A site that sets a greasy helix face beside exposed strands poses an awkward chemical problem: a binder has to cover nonpolar side chains while also accommodating backbone amides, serines, lysines and acids. That was the surface offered here by a DUF1659 domain-containing protein from Bacillota (possibly just one domain of it), and the binder was an antibody Fv.

Target sequence: MKTVEKVKLKVSFTINDGEKNVNKSKTYSSINSSASDENLKKAGDAVLTLIEGNNKNVYRIEEAILD

Starting Fv: VH: QVQLVQSGAEVKKPGASVKLSCKASGFIFEMFEYSWVRQAPGQGLEWMGEILPLAGIANYAQKFQGRVTITADTSTSTAYMELSSLRSEDTAVYYCARIDRVRRRRKRVYVLFTFESWGQGTLVTVSS VL: DIQMTQSPSSLSASVGDKVTITCHASQGIVNTLAWYQQKPGKAPKPLIYADDRLASGVPSRFSGGGSGADYTLTISSLQPEDFATYYCQQDNDETYTFGQGTKVEIK

This is the structural model for those sequences.
């Protein structure tokens, strides 16, 4: 059993600046610890719709105490 | 034209809460992020947090975590910031600002998280 | 948290002088840096984004430079309308932090 203390949503993507690929990310650290993976995926996908790029990924980052 | 129009000045007592508004016009509201930045008299700029209305997610500076709530209403194109448990140190001008994520210039794509457009500011005075 | 320290805190200069303002990050993990100009009683306005790109309508006497932990804003020939306070702002992909500001006064 675990107790989740912190949840972050991270999105990552790659953009091409005309000559090379550049990897970028954005992290949202004020996420309710009870947030579902489904809702985080929807939120991350919404963020990513505003980004012109490829290699788009959505991450749940979790810090938890193991009981 | 791009505009962010903020609510009027507030006078509050210590321990109270204040909720400020920032109405956007001239662009599609939910396509951008919005931040709140404050400036105490004679002091510098201090980022408080942000919201992305499209995803309904907010992000707060650690200093304000637990006291600040940032929300948005897409039907009225309005962002809000509520600050609770006010102290005299919270006396400041509070700005809302629009964040652009990506700008394209010619054949280059820039990832931006810069404050392109700012509201006029709202003075909140906290005094006994 | 990343702390941003600007130097100098204030300066006085004459019209035509070259002015350089520096911004130092406490950790070398700043992703991008922006610069803002603020005149008394007004909201800040963007000058430089993505380290060295001029914002729309900004005169070419302004330039930005640097990378990693150390950044500069240069005004090549100071004009009377450049009397203002200047702020740097870091973006580390999670939070934003402003420098404490540099007040530029015209003699």
């Amino acid at each position: 059993m675990k107790t989740v203390e912190k949840v972050k949503l991270k999105v990552s993507f790659t953009i091409n600046d005309g000559e090379k690929n550049v990897n970028k990310s954005k992290t949202y650290s004020s996420i309710n610890s009870s947030a579902s993976d489904e809702n985080l995926k929807k939120a991350g996908d919404a963020v990513l719709t505003l980004i012109e790029g490829n290699n788009k990924n959505v991450y749940r980052i979790e810090e938890a105490i193991l009981d | 034209q791009v505009q962010l129009v903020q609510s009027g000045a507030e006078v509050k007592k210590p321990g109270a809460s204040v909720k400020l508004s920032c109405k956007a016009s001239g662009f599609i509201f939910e396509m951008f992020e919005y931040s709140w930045v404050r400036q105490a008299p004679g002091q510098g700029l201090e980022w408080m947090g942000e919201i992305l209305p499209l995803a309904g997610i907010a992000n707060y500076a650690q200093k304000f975590q637990g006291r600040v709530t940032i929300t948005a209403d897409t039907s009225t194109s309005t962002a809000y910031m509520e600050l609770s448990s006010l102290r005299s140190e919270d006396t400041a001008v509070y700005y809302c600002a629009r964040i652009d994520r990506v700008r394209r210039r010619r054949k280059r794509v820039y990832v931006l998280f810069t404050f392109e457009s700012w509201g006029q500011g709202t003075l909140v005075t906290v005094s006994s | 948290d990343i702390q941003m320290t600007q130097s100098p805190s204030s300066l006085s200069a004459s019209v035509g002088d070259k002015v350089t303002i520096t911004c130092h990050a406490s950790q070398g993990i700043v992703n991008t840096l922006a610069w803002y100009q603020q005149k008394p009683g007004k909201a800040p306005k963007p000058l430089i984004y993505a380290d060295d790109r001029l914002a729309s309508g900004v005169p070419s006497r302004f330039s930005g430079g640097g990378s990693g932990a150390d950044y500069t804003l240069t005004i090549s020939s100071l004009q009377p309308e450049d009397f203002a306070t200047y702020y740097c702002q870091q973006d580390n992909d999670e939070t934003y932090t402003f420098g404490q500001g540099t007040k530029v006064e015209i003699k």

Every structure and binding verdict below came from computation, with nothing measured at the bench. HC and LC mark the antibody's heavy and light chain residues, numbered sequentially along each chain, and residues without a prefix belong to the target.

In the starting model, CDR-H2 lay against the helix at A43, A46, V47 and L50 and reached across to Y28. CDR-L3 ran along the strand around T27, while CDR-H3 touched F13, I15 and the stretch from L50 to E52. Each design was built on the baseline, meaning the best design so far, and compared with it.

Benchmarked against the starting baseline, HC E33R ranked lower for predicted binding. This CDR-H1 glutamate had rested against Y28 and hydrogen bonded to it. Arginine gave that up and brought a positive charge close to K26, so repulsion probably compounded the loss.

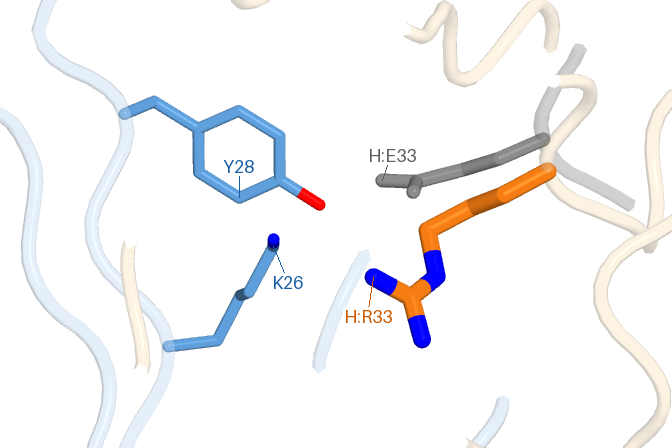
HC E33R near K26 and Y28, with the old side chain in gray, the new one in orange and target residues in blue. The close-ups each come from a single predicted structure, whose polar contacts are dashed; the discussion ignores those that don't recur across predictions.

The HC N59V design, in CDR-H2, was predicted to lose affinity. Asparagine had hydrogen bonded to the backbone and side chain of S29 while touching Y28. Valine kept only the Y28 contact, which suggested that the polar amide was doing useful work.

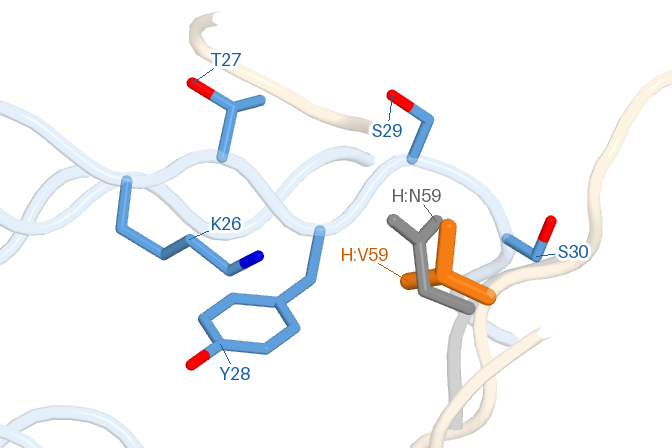
HC N59V beside the target stretch from K26 to S30.

The model said that HC L54M, HC A55W and HC R101V together left the interface about as strong as before. Methionine lost the leucine's hold on A46 and L50, tryptophan reached K42 as well as A43, and valine kept L50 but let go of I51. Gains and losses may have cancelled, and the baseline stayed put.

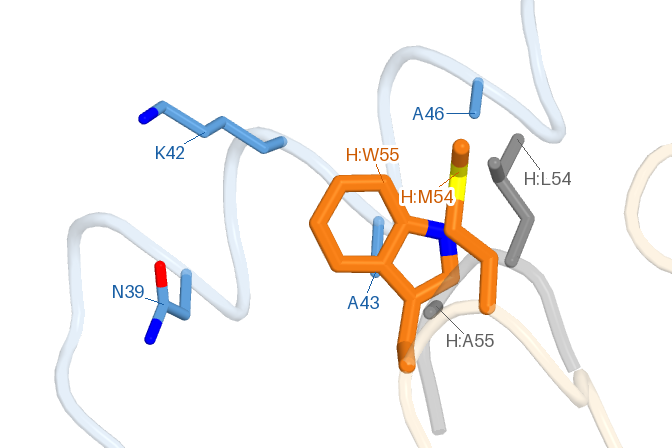
HC A55W and HC L54M near K42, A43 and A46, with the old binder laid onto the new pose.

Calculations indicated that combining HC N59L, HC R108N and LC N31E strongly disfavored complex formation. Leucine, like valine, could not hydrogen bond to S29 through its side chain, and the salt bridge from HC E50 to K26 also disappeared. The other mutated positions only grazed the target before and after. That made HC N59L the likeliest culprit, although it was not tested alone.

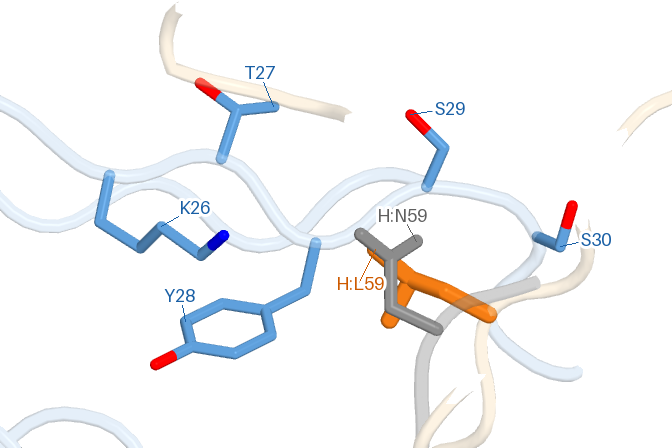
HC N59L with K26, Y28, S29 and their neighbors.

The predicted takeaway for LC E94D was that binding deteriorated. This CDR-L3 glutamate had formed a salt bridge with K8 and a hydrogen bond to S29. Aspartate carried the same charge but retained only the contact with T27, apparently because it fell one methylene short.

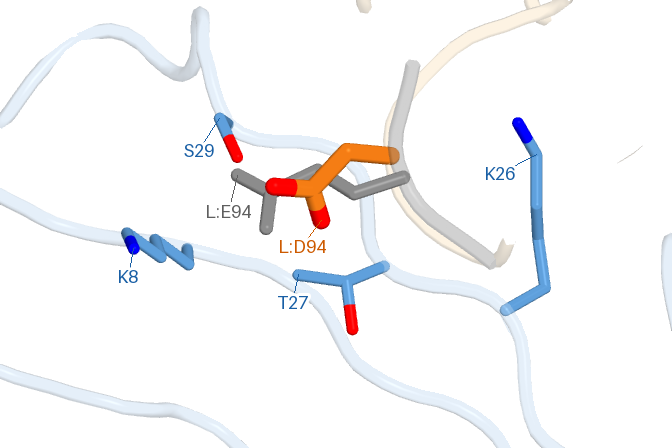
LC E94D among K8, K26, T27 and S29.

HC V102Q, applied to the starting Fv, yielded a tighter predicted binder. The CDR-H3 valine had merely brushed L50 and I51. Glutamine settled against I51 and E52 and hydrogen bonded to the E52 backbone, so its extra length and polar tip seemed to suit the loop following the helix. This became the baseline.

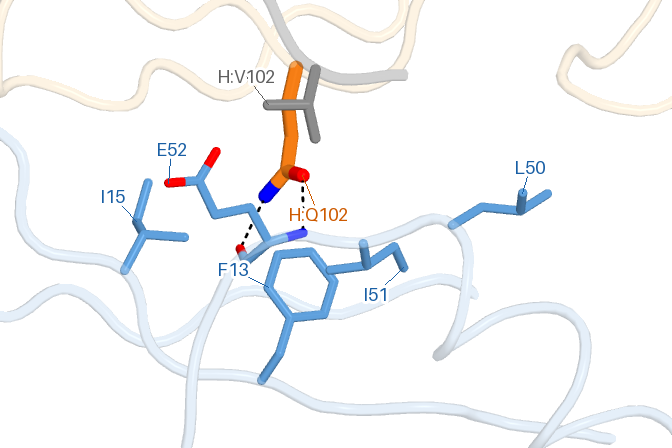
HC V102Q near L50, I51 and E52.

Set against that new baseline, LC Y96D ranked lower for computed binding. The CDR-L3 tyrosine had only skimmed K26, and aspartate made no lasting target contact. LC D91 gained a salt bridge to K26, while HC R101 lost I51 and HC R108 lost G18. These mixed changes did not clearly explain the drop.

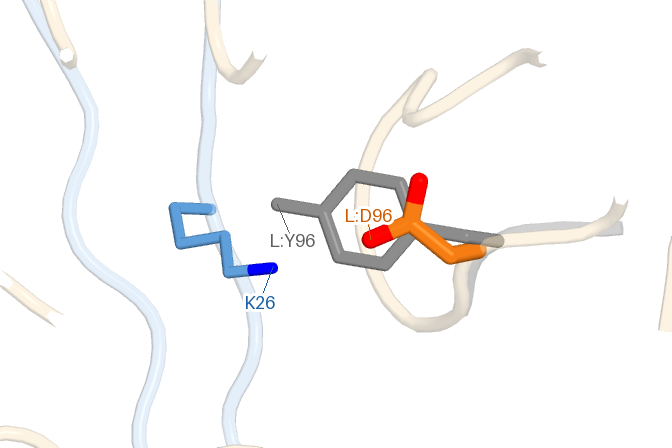
LC Y96D next to K26.

The HC L52K design was expected to lose a great deal of affinity. Leucine had sat against V47 on the helix, and with lysine the complex could not be placed reliably, so there were no new contacts to read. The cost of burying a charge on a nonpolar surface was a plausible cause.

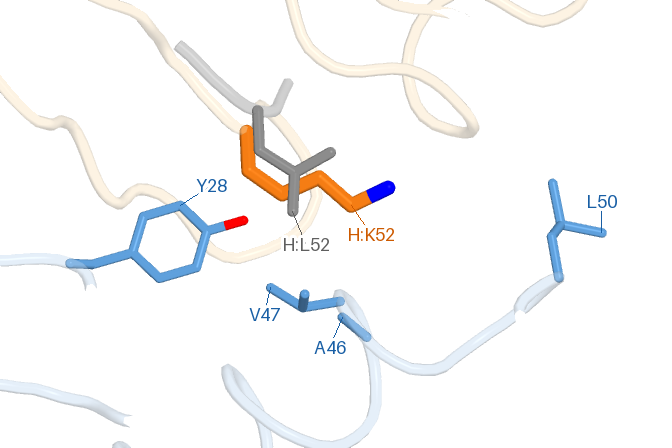
HC L52K with Y28, A46, V47 and L50.

According to the model, HC I57L, HC F113W and LC D93E together strengthened the interface. Leucine kept Y28 and added L9, while tryptophan lay against K26 as phenylalanine had. Glutamate preserved the backbone pairing with T27 and traded a side-chain hydrogen bond to that residue for one to the S25 backbone. Nearby, HC L52 reached L50, and HC A58 took over hydrogen bonding to S30 from the framework. No single mutation could claim the gain, and all three entered the baseline.

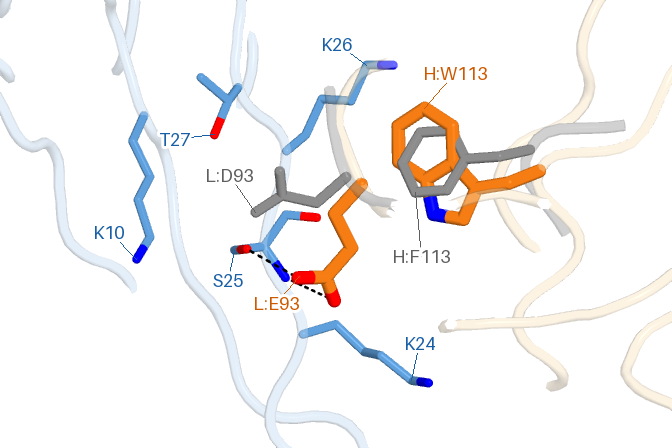
LC D93E and HC F113W along K24, S25, K26 and T27.

In the calculations, HC R108K was neutral toward complex formation. Either side chain leaned on G18 from CDR-H3, so the guanidinium appeared to offer nothing special there. The baseline kept arginine.

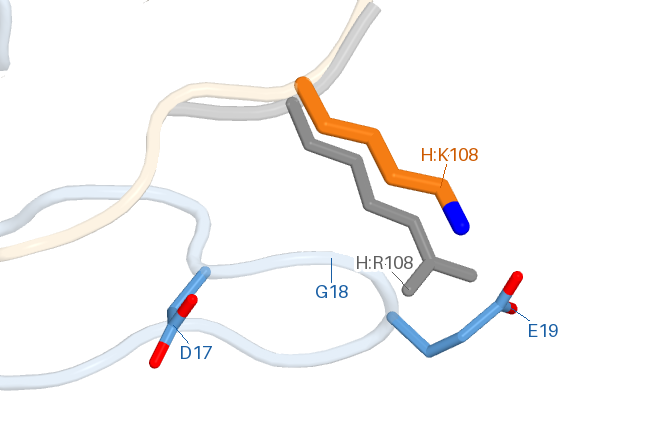
HC R108K beside D17, G18 and E19.

For HC L57I, HC A58S and LC E94W together, the takeaway was that predicted binding deteriorated sharply. Going back to isoleucine lost L9, the backbone pairing with S30 vanished at the new serine, and tryptophan could not replace the salt bridge to K8. That last loss echoed LC E94D, though any of these mutations could have contributed.

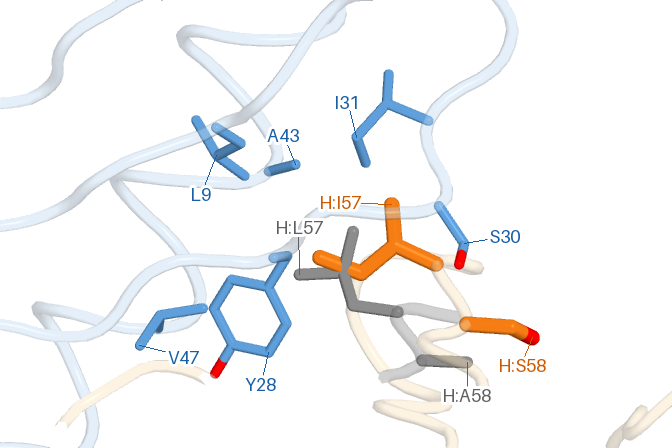
HC L57I and HC A58S near L9, Y28, S30 and I31.

Applying HC E50R, HC L57I and HC R104N yielded a much looser binder in the model. Arginine turned the salt bridge with K26 into a meeting of like charges, and although it touched Y28 and the T27 backbone, HC E33 lost its grip on Y28. Isoleucine again gave up L9, and asparagine dropped the salt bridge to E52. The charge reversal looked especially costly given HC E33R, but its share was not isolated.

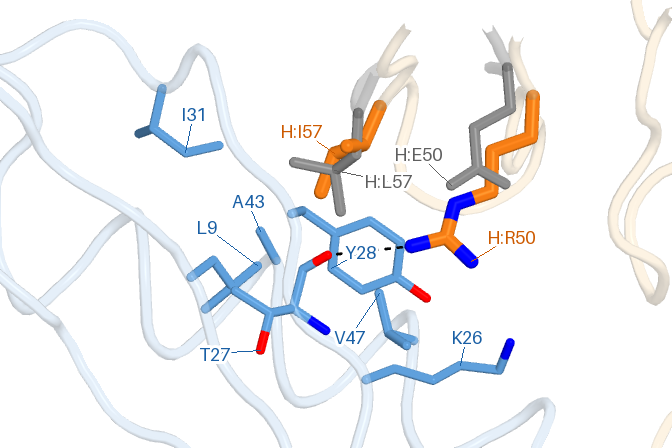
HC L57I and HC E50R with L9, K26, T27 and Y28.

Benchmarked against the baseline, HC V109Y ranked about equally for predicted binding. The new CDR-H3 residue kept the contact with E52 and paired its backbone with that of N16, but the salt bridge from HC R104 to E52 was lost. It may have been an even trade, and it was not kept.

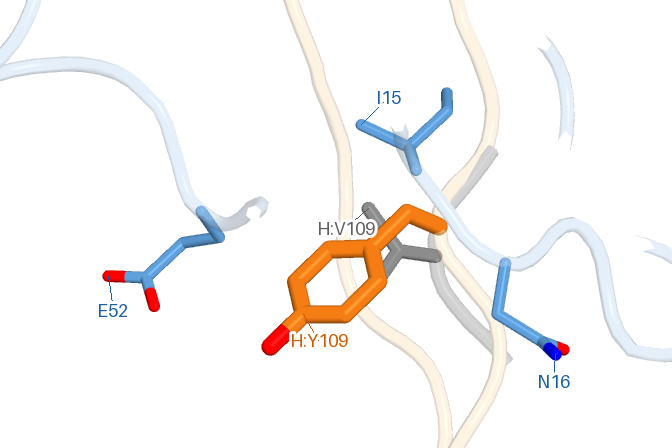
HC V109Y near I15, N16 and E52.

The design carrying HC M31R, HC Y110K and HC V111A was predicted to gain affinity. Arginine touched L50 as methionine had, and neither residue at HC 110 held a stable contact. Alanine largely withdrew from I15 and K24, while HC W113 left K26 to lie against F13, I15 and K24. Trimming the valine may have made room for the indole on that patch, although the mutations were only assessed together. All three were carried forward.

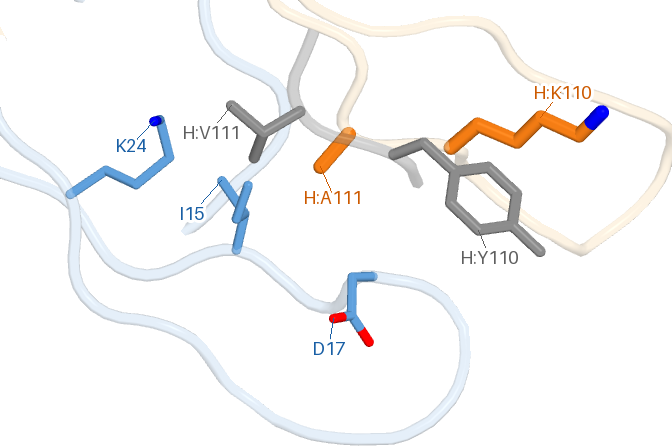
HC V111A and HC Y110K near I15, D17 and K24.

The model said HC L54N weakened the interface. Leucine had covered A46 and L50, whereas asparagine held only A46, and HC Q102 also came away from E52. A polar amide was probably a poor match for this nonpolar face of the helix.

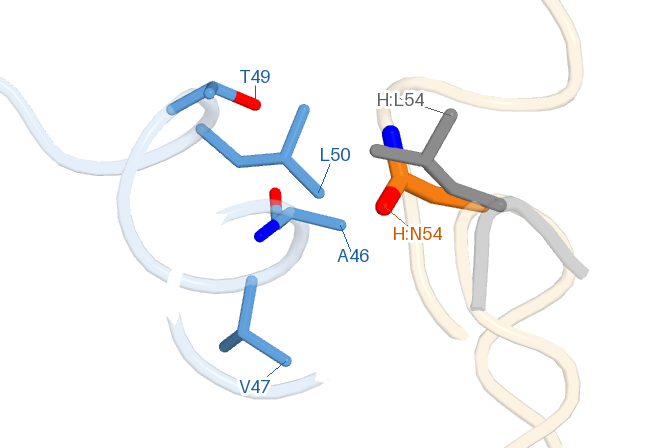
HC L54N against A46, V47, T49 and L50.

Calculations indicated that HC R104K neither favored nor disfavored complex formation. Arginine's salt bridge to E52 gave way to a glancing contact from lysine. As with HC V109Y, losing this bridge carried no evident net cost, which suggested that it contributed little. The baseline was unchanged.

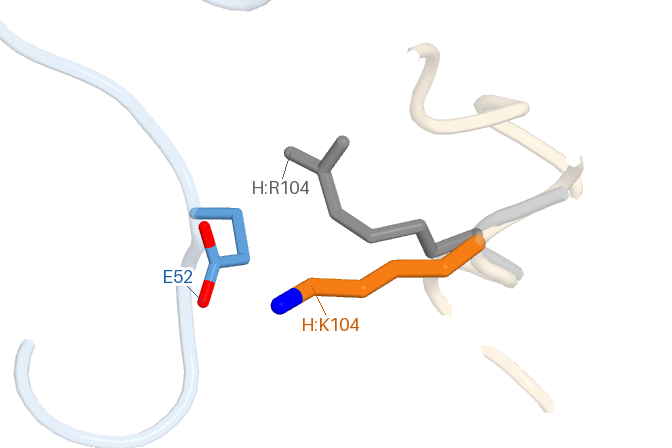
HC R104K beside E52.

The takeaway for HC L57M, HC Q102K and LC N31Q was that computed binding fell steeply. Methionine added I31 to L9 and Y28, lysine swapped the hydrogen bond to the E52 backbone for a salt bridge, and glutamine engaged K24 and the S25 backbone. Elsewhere, HC A55 lost A43, HC N59 lost Y28 and HC R108 lost G18. The missing backbone bond may have mattered, but the contacts did not account for so large a fall.

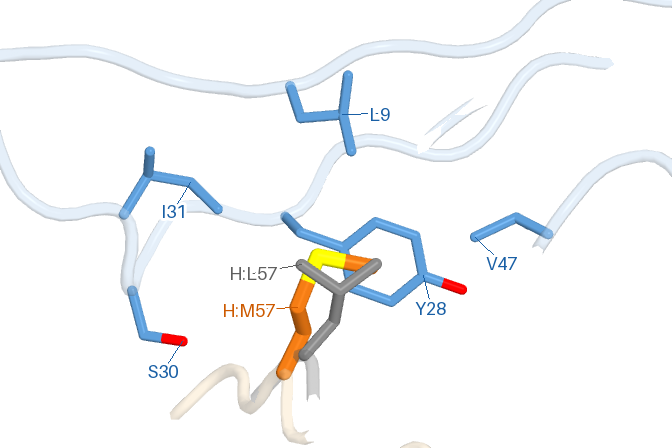
HC L57M among L9, Y28, S30, I31 and V47.

HC R31K, HC L52Y and LC Y96W, applied together, yielded a looser predicted binder. Lysine still touched L50, and tryptophan stayed at the fringe of K26. Tyrosine kept V47 and L50 and added a hydrogen bond to the A46 backbone, but HC L54 and HC R101 both lost L50. The larger ring may have crowded its neighbors off the helix, though it was not tested separately.

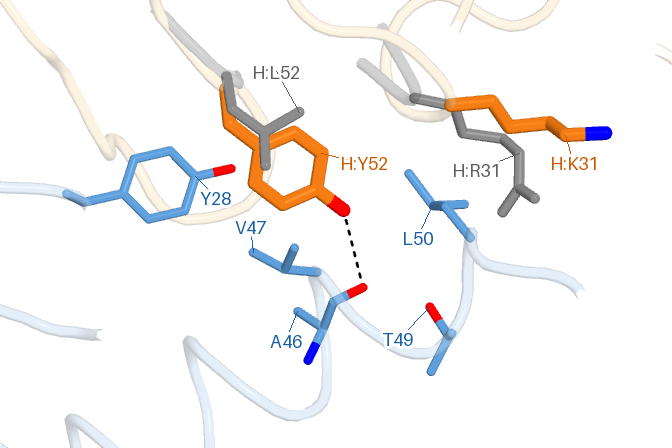
HC L52Y and HC R31K near Y28, A46, V47 and L50.

The best design overall therefore carried HC M31R, HC I57L, HC V102Q, HC Y110K, HC V111A, HC F113W and LC D93E. It ranked far above the starting Fv for predicted binding, and its interface was modelled with confidence.

Final Fv: VH: QVQLVQSGAEVKKPGASVKLSCKASGFIFERFEYSWVRQAPGQGLEWMGEILPLAGLANYAQKFQGRVTITADTSTSTAYMELSSLRSEDTAVYYCARIDRQRRRRKRVKALWTFESWGQGTLVTVSS VL: DIQMTQSPSSLSASVGDKVTITCHASQGIVNTLAWYQQKPGKAPKPLIYADDRLASGVPSRFSGGGSGADYTLTISSLQPEDFATYYCQQDNEETYTFGQGTKVEIK

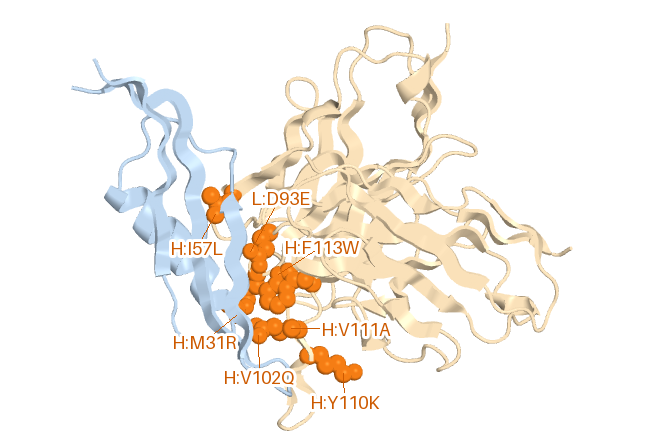
The whole final complex, with the target in pale blue, the binder in pale orange and side chains that differ from the start as orange spheres.

On the nonpolar surfaces, the predictions favored leucines at HC 52 and HC 54 against A46, V47 and L50. They also favored designs with leucine at HC 57 against L9 and Y28, and with tryptophan at HC 113 beside a small HC 111 over F13 and I15, although those preferences came from combined mutations.

On the polar surfaces, they favored acids at HC 33 and HC 50 facing Y28 and K26, and a full-length glutamate at LC 94 to reach K8. Amides suited HC 59 and HC 102, where they could hydrogen bond to target backbone at S29 and E52. The best design also paired its own backbone with T27 through LC 93 and with S30 through HC 58, and bridged to D17 and E19 through LC R53, which was never varied. HC 104, HC 108 and HC 109 each tolerated the single mutation tried.

What the predictions disfavored was positive charge near K26, charged or polar side chains on the helix face, a shorter acid opposite K8, and aliphatic replacements for the asparagine at HC 59.